The target was a YbaB/EbfC DNA-binding family protein from Thermomonosporaceae.

Target sequence: MSEFGDLANMDIDRLLRISEEYSAKVQEMQERSADLKGHAESKDRRIKVTCTVDGGITDIDIDPRAMRMSAANFAETLKTLIHEANADLQRQLSELMTETYGAEANPLSFKDNQKEAHERVEAAAAMFDRTLEDAMTELSRISKQLGL

Starting nanobody (VHH) binder, numbered sequentially along the chain: EVQLLESGGGEVQPGGSLRLSCAASGFTVSSYIMSWYRQAPGKQREWVSTIETDGDIDYAESVKGRFTISRDNAKNTLYLQMSSLRAEDTAVYYCAAFYITGKWISIGGNNARMYWGQGTLVTVKP

The predicted pose of the binder on its target:
Amino acid sequence: MSEFGDLANMDIDRLLRISEEYSAKVQEMQERSADLKGHAESKDRRIKVTCTVDGGITDIDIDPRAMRMSAANFAETLKTLIHEANADLQRQLSELMTETYGAEANPLSFKDNQKEAHERVEAAAAMFDRTLEDAMTELSRISKQLGL
Amino acid sequence: EVQLLESGGGEVQPGGSLRLSCAASGFTVSSYIMSWYRQAPGKQREWVSTIETDGDIDYAESVKGRFTISRDNAKNTLYLQMSSLRAEDTAVYYCAAFYITGKWISIGGNNARMYWGQGTLVTVKP
Repeated sequence: MSEFGDLANMDIDRLLRISEEYSAKVQEMQERSADLKGHAESKDRRIKVTCTVDGGITDIDIDPRAMRMSAANFAETLKTLIHEANADLQRQLSELMTETYGAEANPLSFKDNQKEAHERVEAAAAMFDRTLEDAMTELSRISKQLGL
Repeated sequence: EVQLLESGGGEVQPGGSLRLSCAASGFTVSSYIMSWYRQAPGKQREWVSTIETDGDIDYAESVKGRFTISRDNAKNTLYLQMSSLRAEDTAVYYCAAFYITGKWISIGGNNARMYWGQGTLVTVKP
């Protein structure tokens, strides 16, 4: 009894159109995500961090009065702000992903589209982890330049 | 060329007083943010006091009421008057001059520079 839908002719043109629509959505998400910025600042507003998906940490702005804290306190504050800026960016990415994918019909191969979206999130996280390592390297360089 | 030369360190008994001097050359002390830092053996260098270009003064909590920062523009010299000295004040004291263009220290930029003196040792003995 069966299975007209299961053995029905998969419409190749419909499958290609759905695939193209998902590819366009992925590209739209990537383009829009490039404009997102995560922000954080310390409680005393003396340290500000900005990050982007593709550029990593793009700005660390430090009021000279922040140089009065110990090196340990400064490093801990900066690590906290980098984490908070990334969390702000990830929140915005999550909202954009929901807007982009939640409004579309589910394609035939949900697993393939879910895998692609998951790979994008993992790639963004890996990019941030590399950016954090680069920021800690630059912090060490700035500390040496300032003799701290 | 910017140079900072500290002097006035030495040995002193608890409760005693000492005045540190930092003679500056290559710049005017009133044009830079001037600070004192100290480093005790085995510890991180810590901030002691700052006088800003506009004359605003601040102190670390551990030295408030005992130390006074000042500058003499005619002699181009920064001072730290220390009183009520304690064993925990034993350290090498460093004069620092801070130059910055703009409001913020920017990562990857060369818009800020800190110049350091060689240090002068203060020992508070029982």

All structures and outcomes described here were predicted by a structural model, so they are plausible but have not been measured.

## Variant 1: positions 100 and 106

Two replacements in the binder's CDR3 loop, I to Y at position 100 and S to R at position 106, ranked worse than the starting design, which remained the incumbent. Binder I100 had rested against target P64, while S106 had only grazed target I60 and D61. Both new side chains were larger, but the variant could not be placed reliably on the target, and neither could be blamed alone.

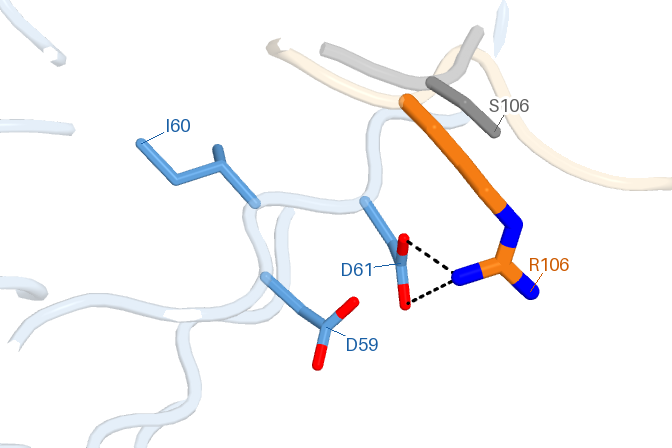
S to R at binder position 106, with the old side chain in gray, the new one in orange, and target D59, I60 and D61 in blue. In every panel, a dashed line is a polar contact in that particular model; some don't hold up in repeat predictions, and the text doesn't count them.

## Variant 2: positions 50 and 107

Combining T to F at position 50 in CDR2 with I to L at position 107 was predicted to be harmful. Binder T50 had lain just within reach of target R68. Binder I107 had done more, forming a backbone-to-backbone hydrogen bond with target I60 and nestling against I60, E138 and I142. No dependable complex emerged to show whether the added ring or leucine's different branching was responsible.

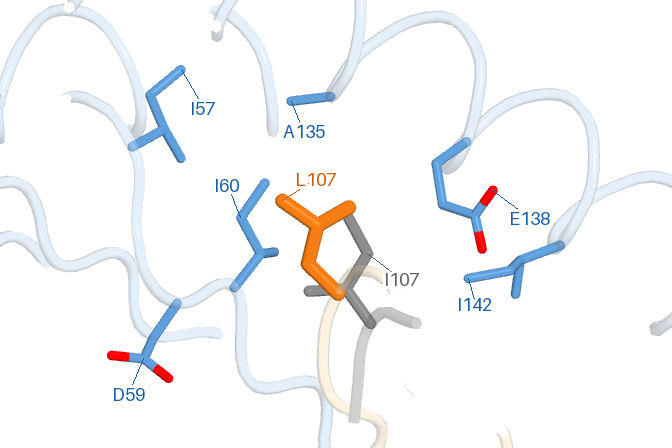
I to L at binder position 107, shown with target I60, E138 and I142.

## Variant 3: positions 98 and 100

With F to G at position 98 and I to L at position 100, the design came out far behind in the prediction. Both original residues had pressed against target P64, whose proline ring offers a nonpolar surface. Glycine has no side chain to cover such a surface, which may have contributed, although the variant's placement was uncertain and the replacements were not separated.

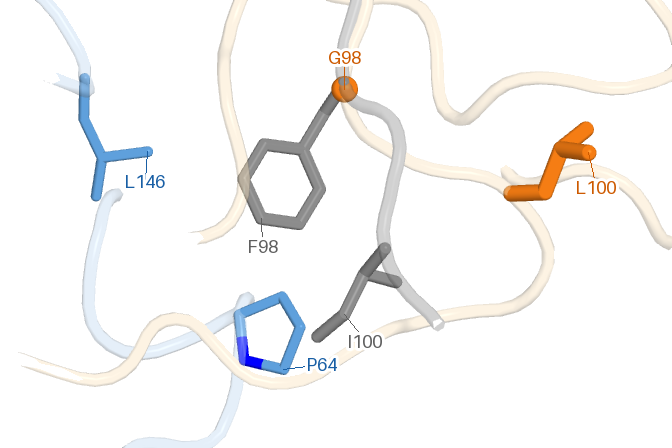
F to G at binder position 98 and I to L at position 100, overlaid on the incumbent's pose near target P64 and L146.

## Variant 4: positions 100 and 107

The pair I to F at position 100 and I to V at position 107 ranked worse. It put a ring where binder I100 had met target P64, and shortened the side chain that had lain against target I60, E138 and I142. Both positions stayed hydrophobic, so shape probably mattered too, but there was no trustworthy model of the new contacts.

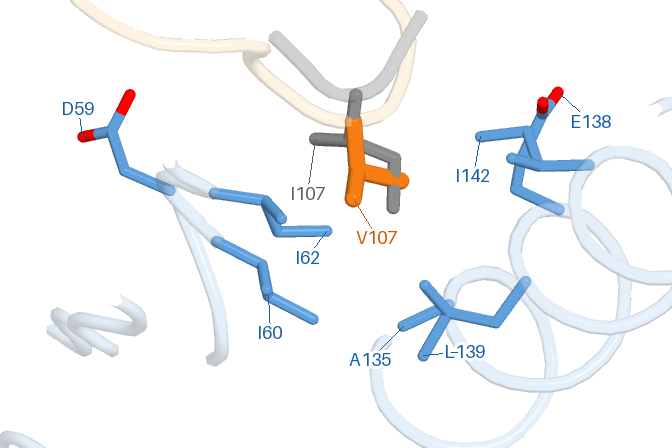
I to V at binder position 107, among target I60, I62, E138 and I142.

## Variant 5: positions 106 and 109

Changing S to A at position 106 and G to A at position 109 was predicted to be strongly deleterious. Binder S106 had only brushed target I60 and D61, as G109 had target Q145, and the variant found no clear docking position. Such faint contacts did not explain the loss. Glycine permits backbone angles that alanine disfavors, so an altered loop shape was one possibility.

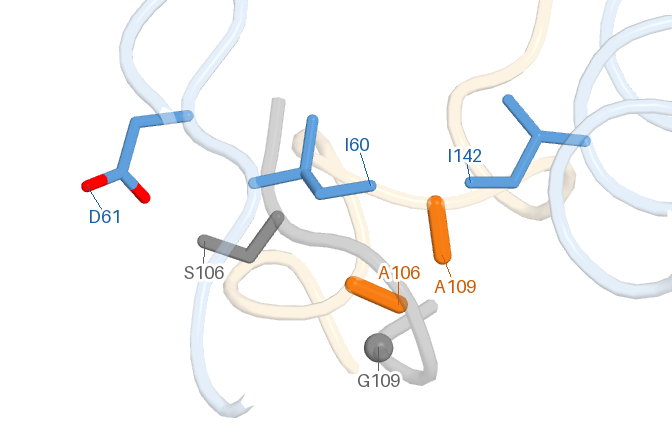
S to A at binder position 106 and G to A at position 109, superimposed on the incumbent's pose with target I60, D61 and I142.

## Variant 6: positions 104 and 107

The variant carrying W to N at position 104 and I to R at position 107 ranked far worse. Binder W104 had spread across target R46, K48, D61, I62 and D63, and I107 had occupied a partly nonpolar site including target I60 and I142. Burying arginine's charge there could have been costly, as could losing the broad ring. The new complex was too uncertain to distinguish these explanations.

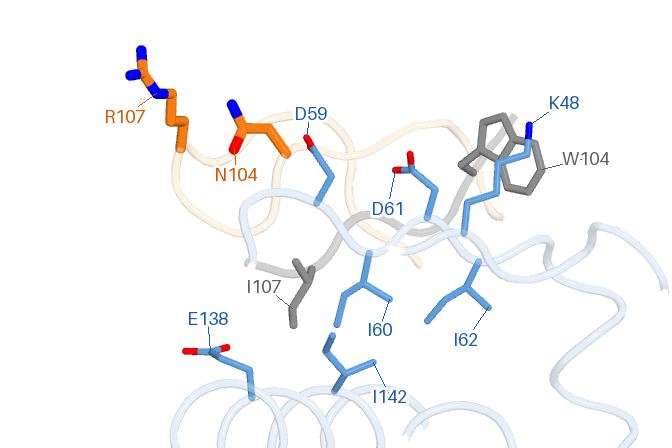
W to N at binder position 104 and I to R at position 107, laid onto the incumbent's pose beside target K48, I60, D61 and I142.

## Variant 7: positions 106 and 107

Together, S to K at position 106 and I to W at position 107 came out ahead in the prediction, and both entered the new incumbent. Where serine had hardly reached the target, binder K106 lay against target D61 and formed a salt bridge with it, its long, positive side chain suiting the exposed negative charge.

Binder W107 kept the backbone hydrogen bond to target I60 and the contacts with I60 and E138, while meeting A135 in place of I142. Either replacement, or both, could have supplied the gain.

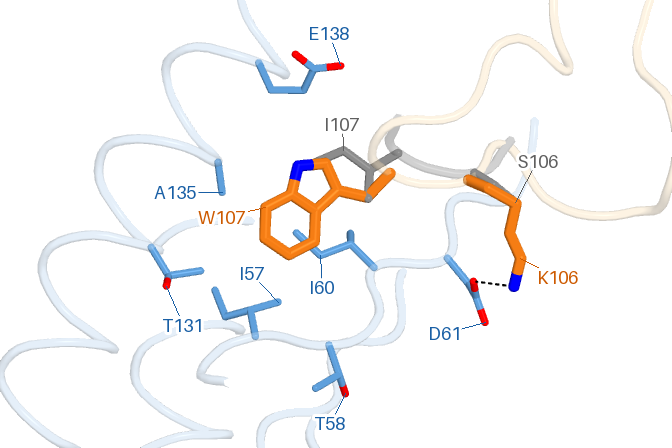
S to K at binder position 106 and I to W at position 107, with target I60, D61, A135 and E138.

## Variant 8: position 107

On its own, W to Q at position 107 was predicted to be very harmful. The binder's tryptophan had covered target I60, A135 and E138, and with glutamine the model no longer settled on a complex. Glutamine could in principle make the same backbone hydrogen bond, so the result suggested that this site also needed a hydrophobic side chain.

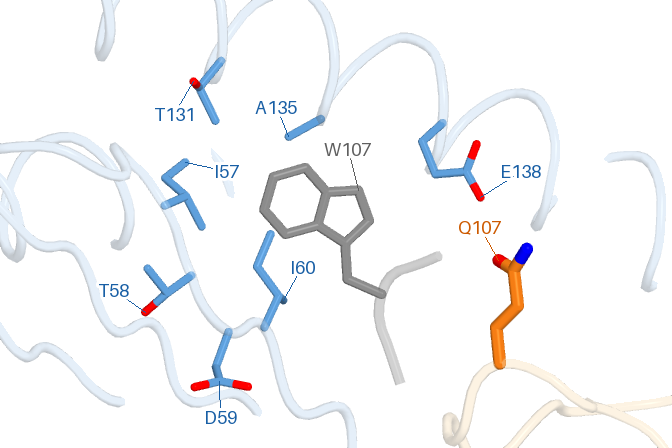
W to Q at binder position 107, overlaid on the incumbent's pose near target I60, A135 and E138.

## Variant 9: position 100

The single replacement I to Y at position 100 ranked far worse than the incumbent. Binder Y100 still touched target P64, as isoleucine had, so the contacts did not account for the drop. A flat ring tipped with a hydroxyl may simply have fitted this spot less well than a compact, branched side chain.

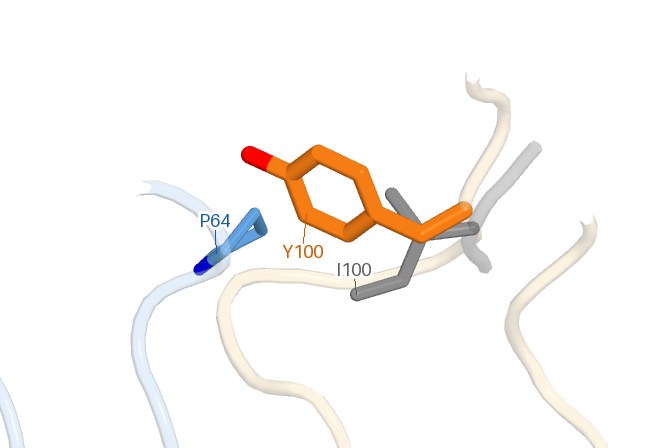
I to Y at binder position 100, next to target P64.

## Variant 10: position 98

A change of F to L at position 98 was predicted to be beneficial and was carried forward. Binder L98 rested on target P64 just as phenylalanine had, so the gain came without a new partner. An aromatic ring was evidently unnecessary, and the smaller, more flexible leucine may have sat more comfortably against the proline while keeping it covered.

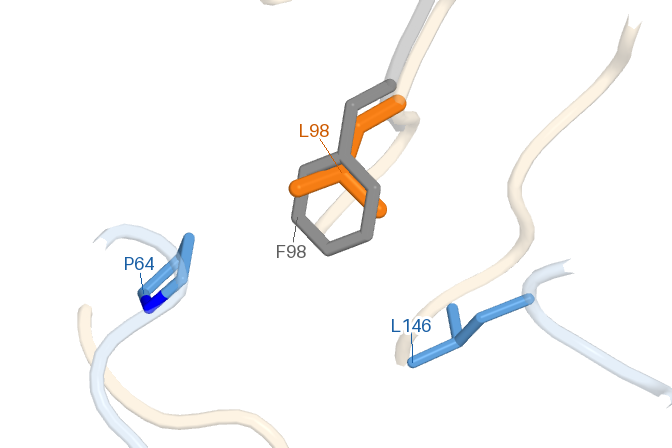
F to L at binder position 98, with target P64 and L146.

## Variant 11: position 104

After W to G at position 104, the design fell far behind in the prediction. The tryptophan's contacts with target R46, K48, D61, I62 and D63 gave way to a glancing approach to I62 and P64.

The effects also spread. Binder I33 gained contact with target P64, and the backbone of binder G108 gained a hydrogen bond to target E138. Meanwhile, binder R45 lost its hydrogen bond to the backbone of target G147, and binder I105 left target P64. Removing the side chain entirely may have both uncovered the target and loosened the loop.

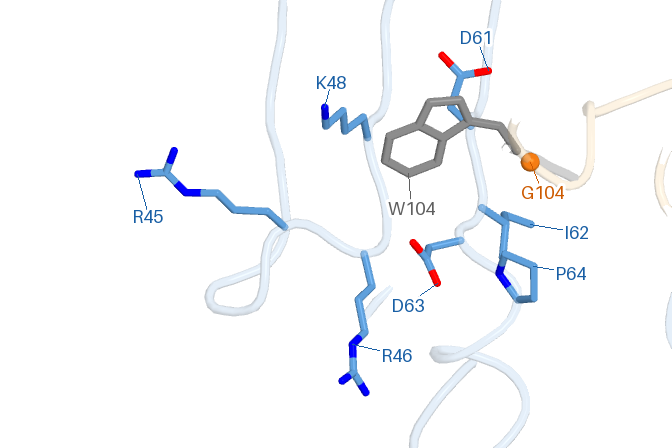
W to G at binder position 104, shown with target R46, K48 and D61 through P64.

## Variant 12: positions 52 and 113

Pairing E to V at position 52 with R to P at position 113 was predicted to be highly deleterious. Binder E52 had formed a salt bridge with target R68, which valine cannot do. Binder R113 had only skimmed target L146, but proline restricts the backbone and could have reshaped CDR3. With no reliable placement of the variant, both explanations remained open.

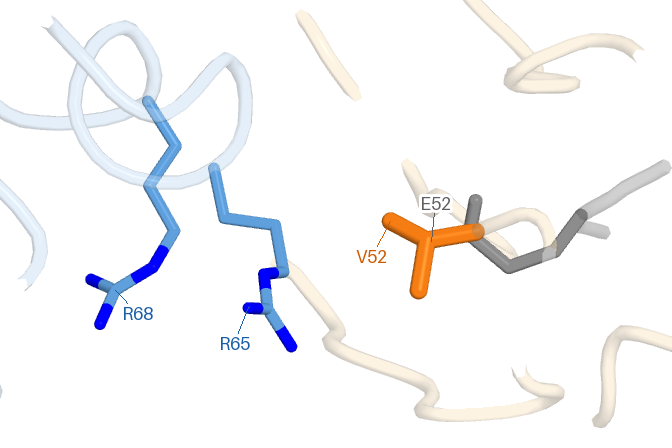
E to V at binder position 52, near target R65 and R68.

## Variant 13: positions 52 and 114

The replacements E to K at position 52 and M to F at position 114 ranked far worse. Lysine put a positive charge where binder E52 had paired with the positive target R68, making repulsion a reasonable suspect. However, phenylalanine also replaced the flexible methionine that had lain against target L146, and the model gave no convincing arrangement from which to judge either change.

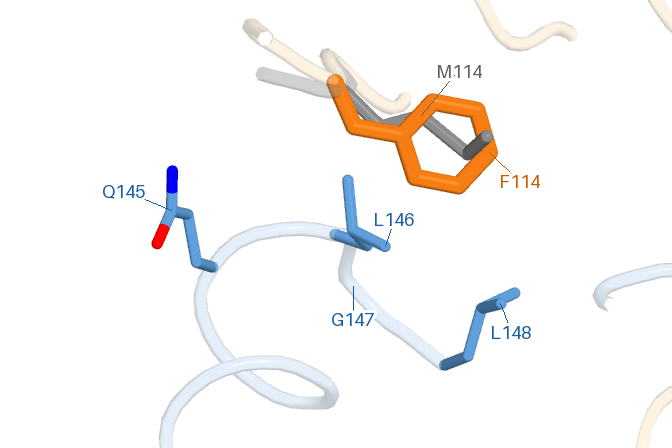
M to F at binder position 114, superimposed on the incumbent's pose with target Q145 through L148.

## Variant 14: position 106

Tried alone, K to W at position 106 was predicted to be strongly harmful. Binder K106 had both touched target D61 and paired with its charge, whereas the tryptophan variant had no well-defined position on the target. This supported a role for the salt bridge, although the bulk of tryptophan could also have been at fault.

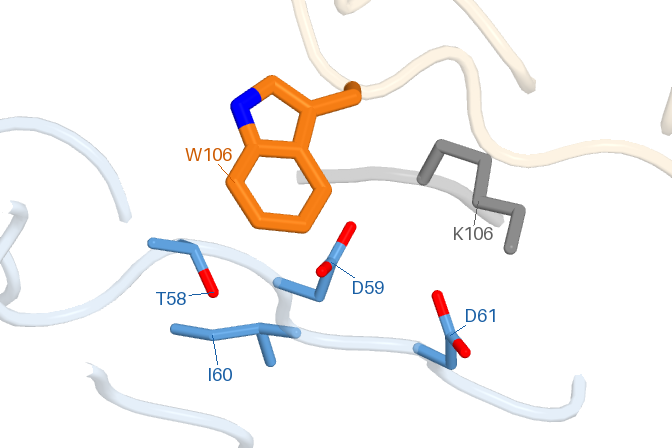
K to W at binder position 106, laid onto the incumbent's pose beside target T58 through D61.

## Variant 15: positions 104 and 107

The combination of W to T at position 104 and W to I at position 107 ranked better and became the incumbent. Binder T104 kept only target I62 from the tryptophan's broad footprint. Binder I107, a return to the starting residue, retained the backbone hydrogen bond to target I60 and lay against I60, I62 and I142, giving up A135, E138 and L139.

Elsewhere, binder I33 met target P64, and binder Y37 and Q44 gained hydrogen bonds to the backbones of target M67 and A72, respectively. Binder Y37, I105 and K106 lost their respective packing against target L148, P64 and D61, although the K106 salt bridge survived. The smaller side chains may have let the nanobody settle differently, with branched threonine restraining the loop more than glycine had. Neither replacement could be credited alone.

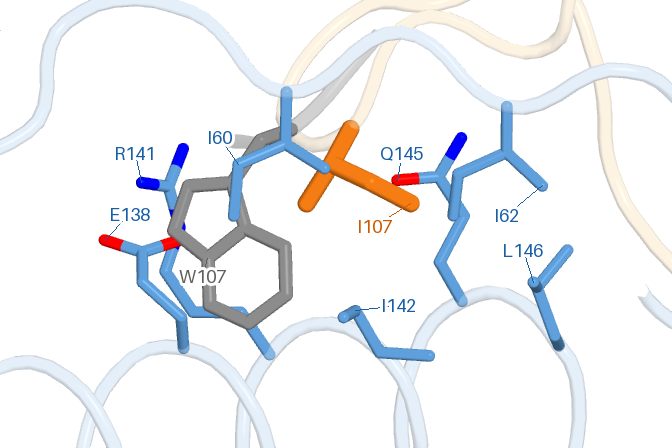
W to I at binder position 107, among target I60, I62, E138 and I142.

## Variant 16: position 100

With I to F at position 100, the variant came out far behind in the prediction. Binder F100 still met target P64, and binder K106 regained its packing against target D61. However, binder I105 lost contact with target L146, and the backbone hydrogen bonds from binder K106 and G108 to target Q145 disappeared. As with tyrosine, an aromatic ring seemed to fit poorly here, perhaps shifting the loop at the expense of more distant contacts.

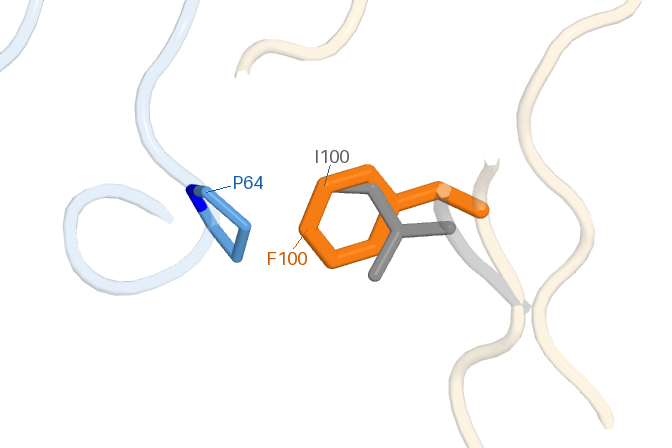
I to F at binder position 100, beside target P64.

## Variant 17: positions 113 and 114

Changing R to T at position 113 and M to N at position 114 was predicted to be deleterious. Binder R113 had just reached target Q145, while T113 made no consistent contact. Binder N114 stayed against target L146 and formed a hydrogen bond to its backbone, but lacked the backbone pairing that M114 had made with target Q145.

Binder K106 and G108 also lost their backbone hydrogen bonds to target Q145, and binder Q44 no longer rested on target A72. The new bond apparently did not compensate for the disrupted network around Q145.

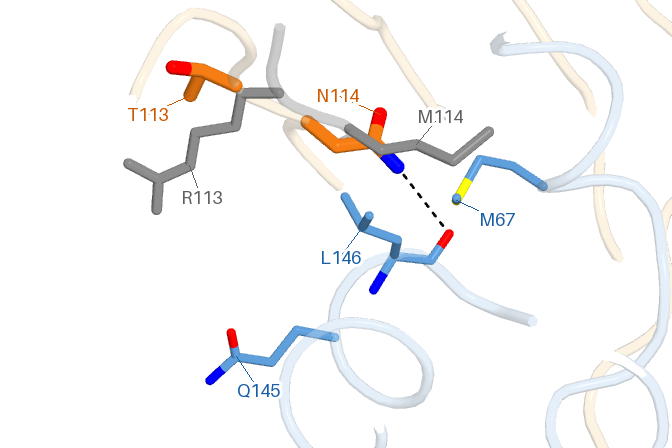
R to T at binder position 113 and M to N at position 114, with target M67, Q145 and L146.

## What the predictions favored

Variant 15 was the best design overall and ranked far better than the start. It differed from the start by F to L at position 98, W to T at position 104 and S to K at position 106, and its interface was modelled with confidence.

Final sequence: EVQLLESGGGEVQPGGSLRLSCAASGFTVSSYIMSWYRQAPGKQREWVSTIETDGDIDYAESVKGRFTISRDNAKNTLYLQMSSLRAEDTAVYYCAALYITGKTIKIGGNNARMYWGQGTLVTVKP

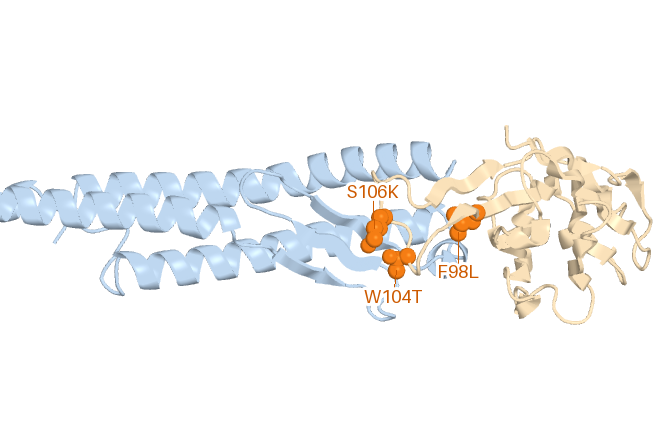
The whole final complex, with the target in pale blue, the binder in pale orange, and the side chains that differ from the start as orange spheres.

The predictions favored a CDR3 that paired with a target strand, joining the backbones of binder I105 and I107 to those of target I62 and I60. Along this stretch they favored lysine at position 106, facing target D61, and a sizeable hydrophobic residue at position 107. Both isoleucine and tryptophan served at 107, with the best result coming from isoleucine alongside threonine at position 104.

Against target P64, the preference was for aliphatic side chains, leucine at binder position 98 and isoleucine at 100. The best design also kept acidic binder E52 and D58 paired with target R68, although neither was tested alone. At the end of a target helix, Q145 formed hydrogen bonds with the backbones of binder K106, G108, A112 and M114, while nonpolar binder I105 and M114 covered target L146. The binder's framework extended the interface through Y37, Q44, W47 and W116.

The clearest things to avoid, each predicted to be very harmful alone, were phenylalanine or tyrosine at binder position 100, glycine at 104, glutamine at 107 and tryptophan at 106. Paired replacements argued less directly against removing the negative charge at position 52, stripping the side chain from 98, or disturbing the loop at 109, 113 and 114, where it ran past target Q145 and L146.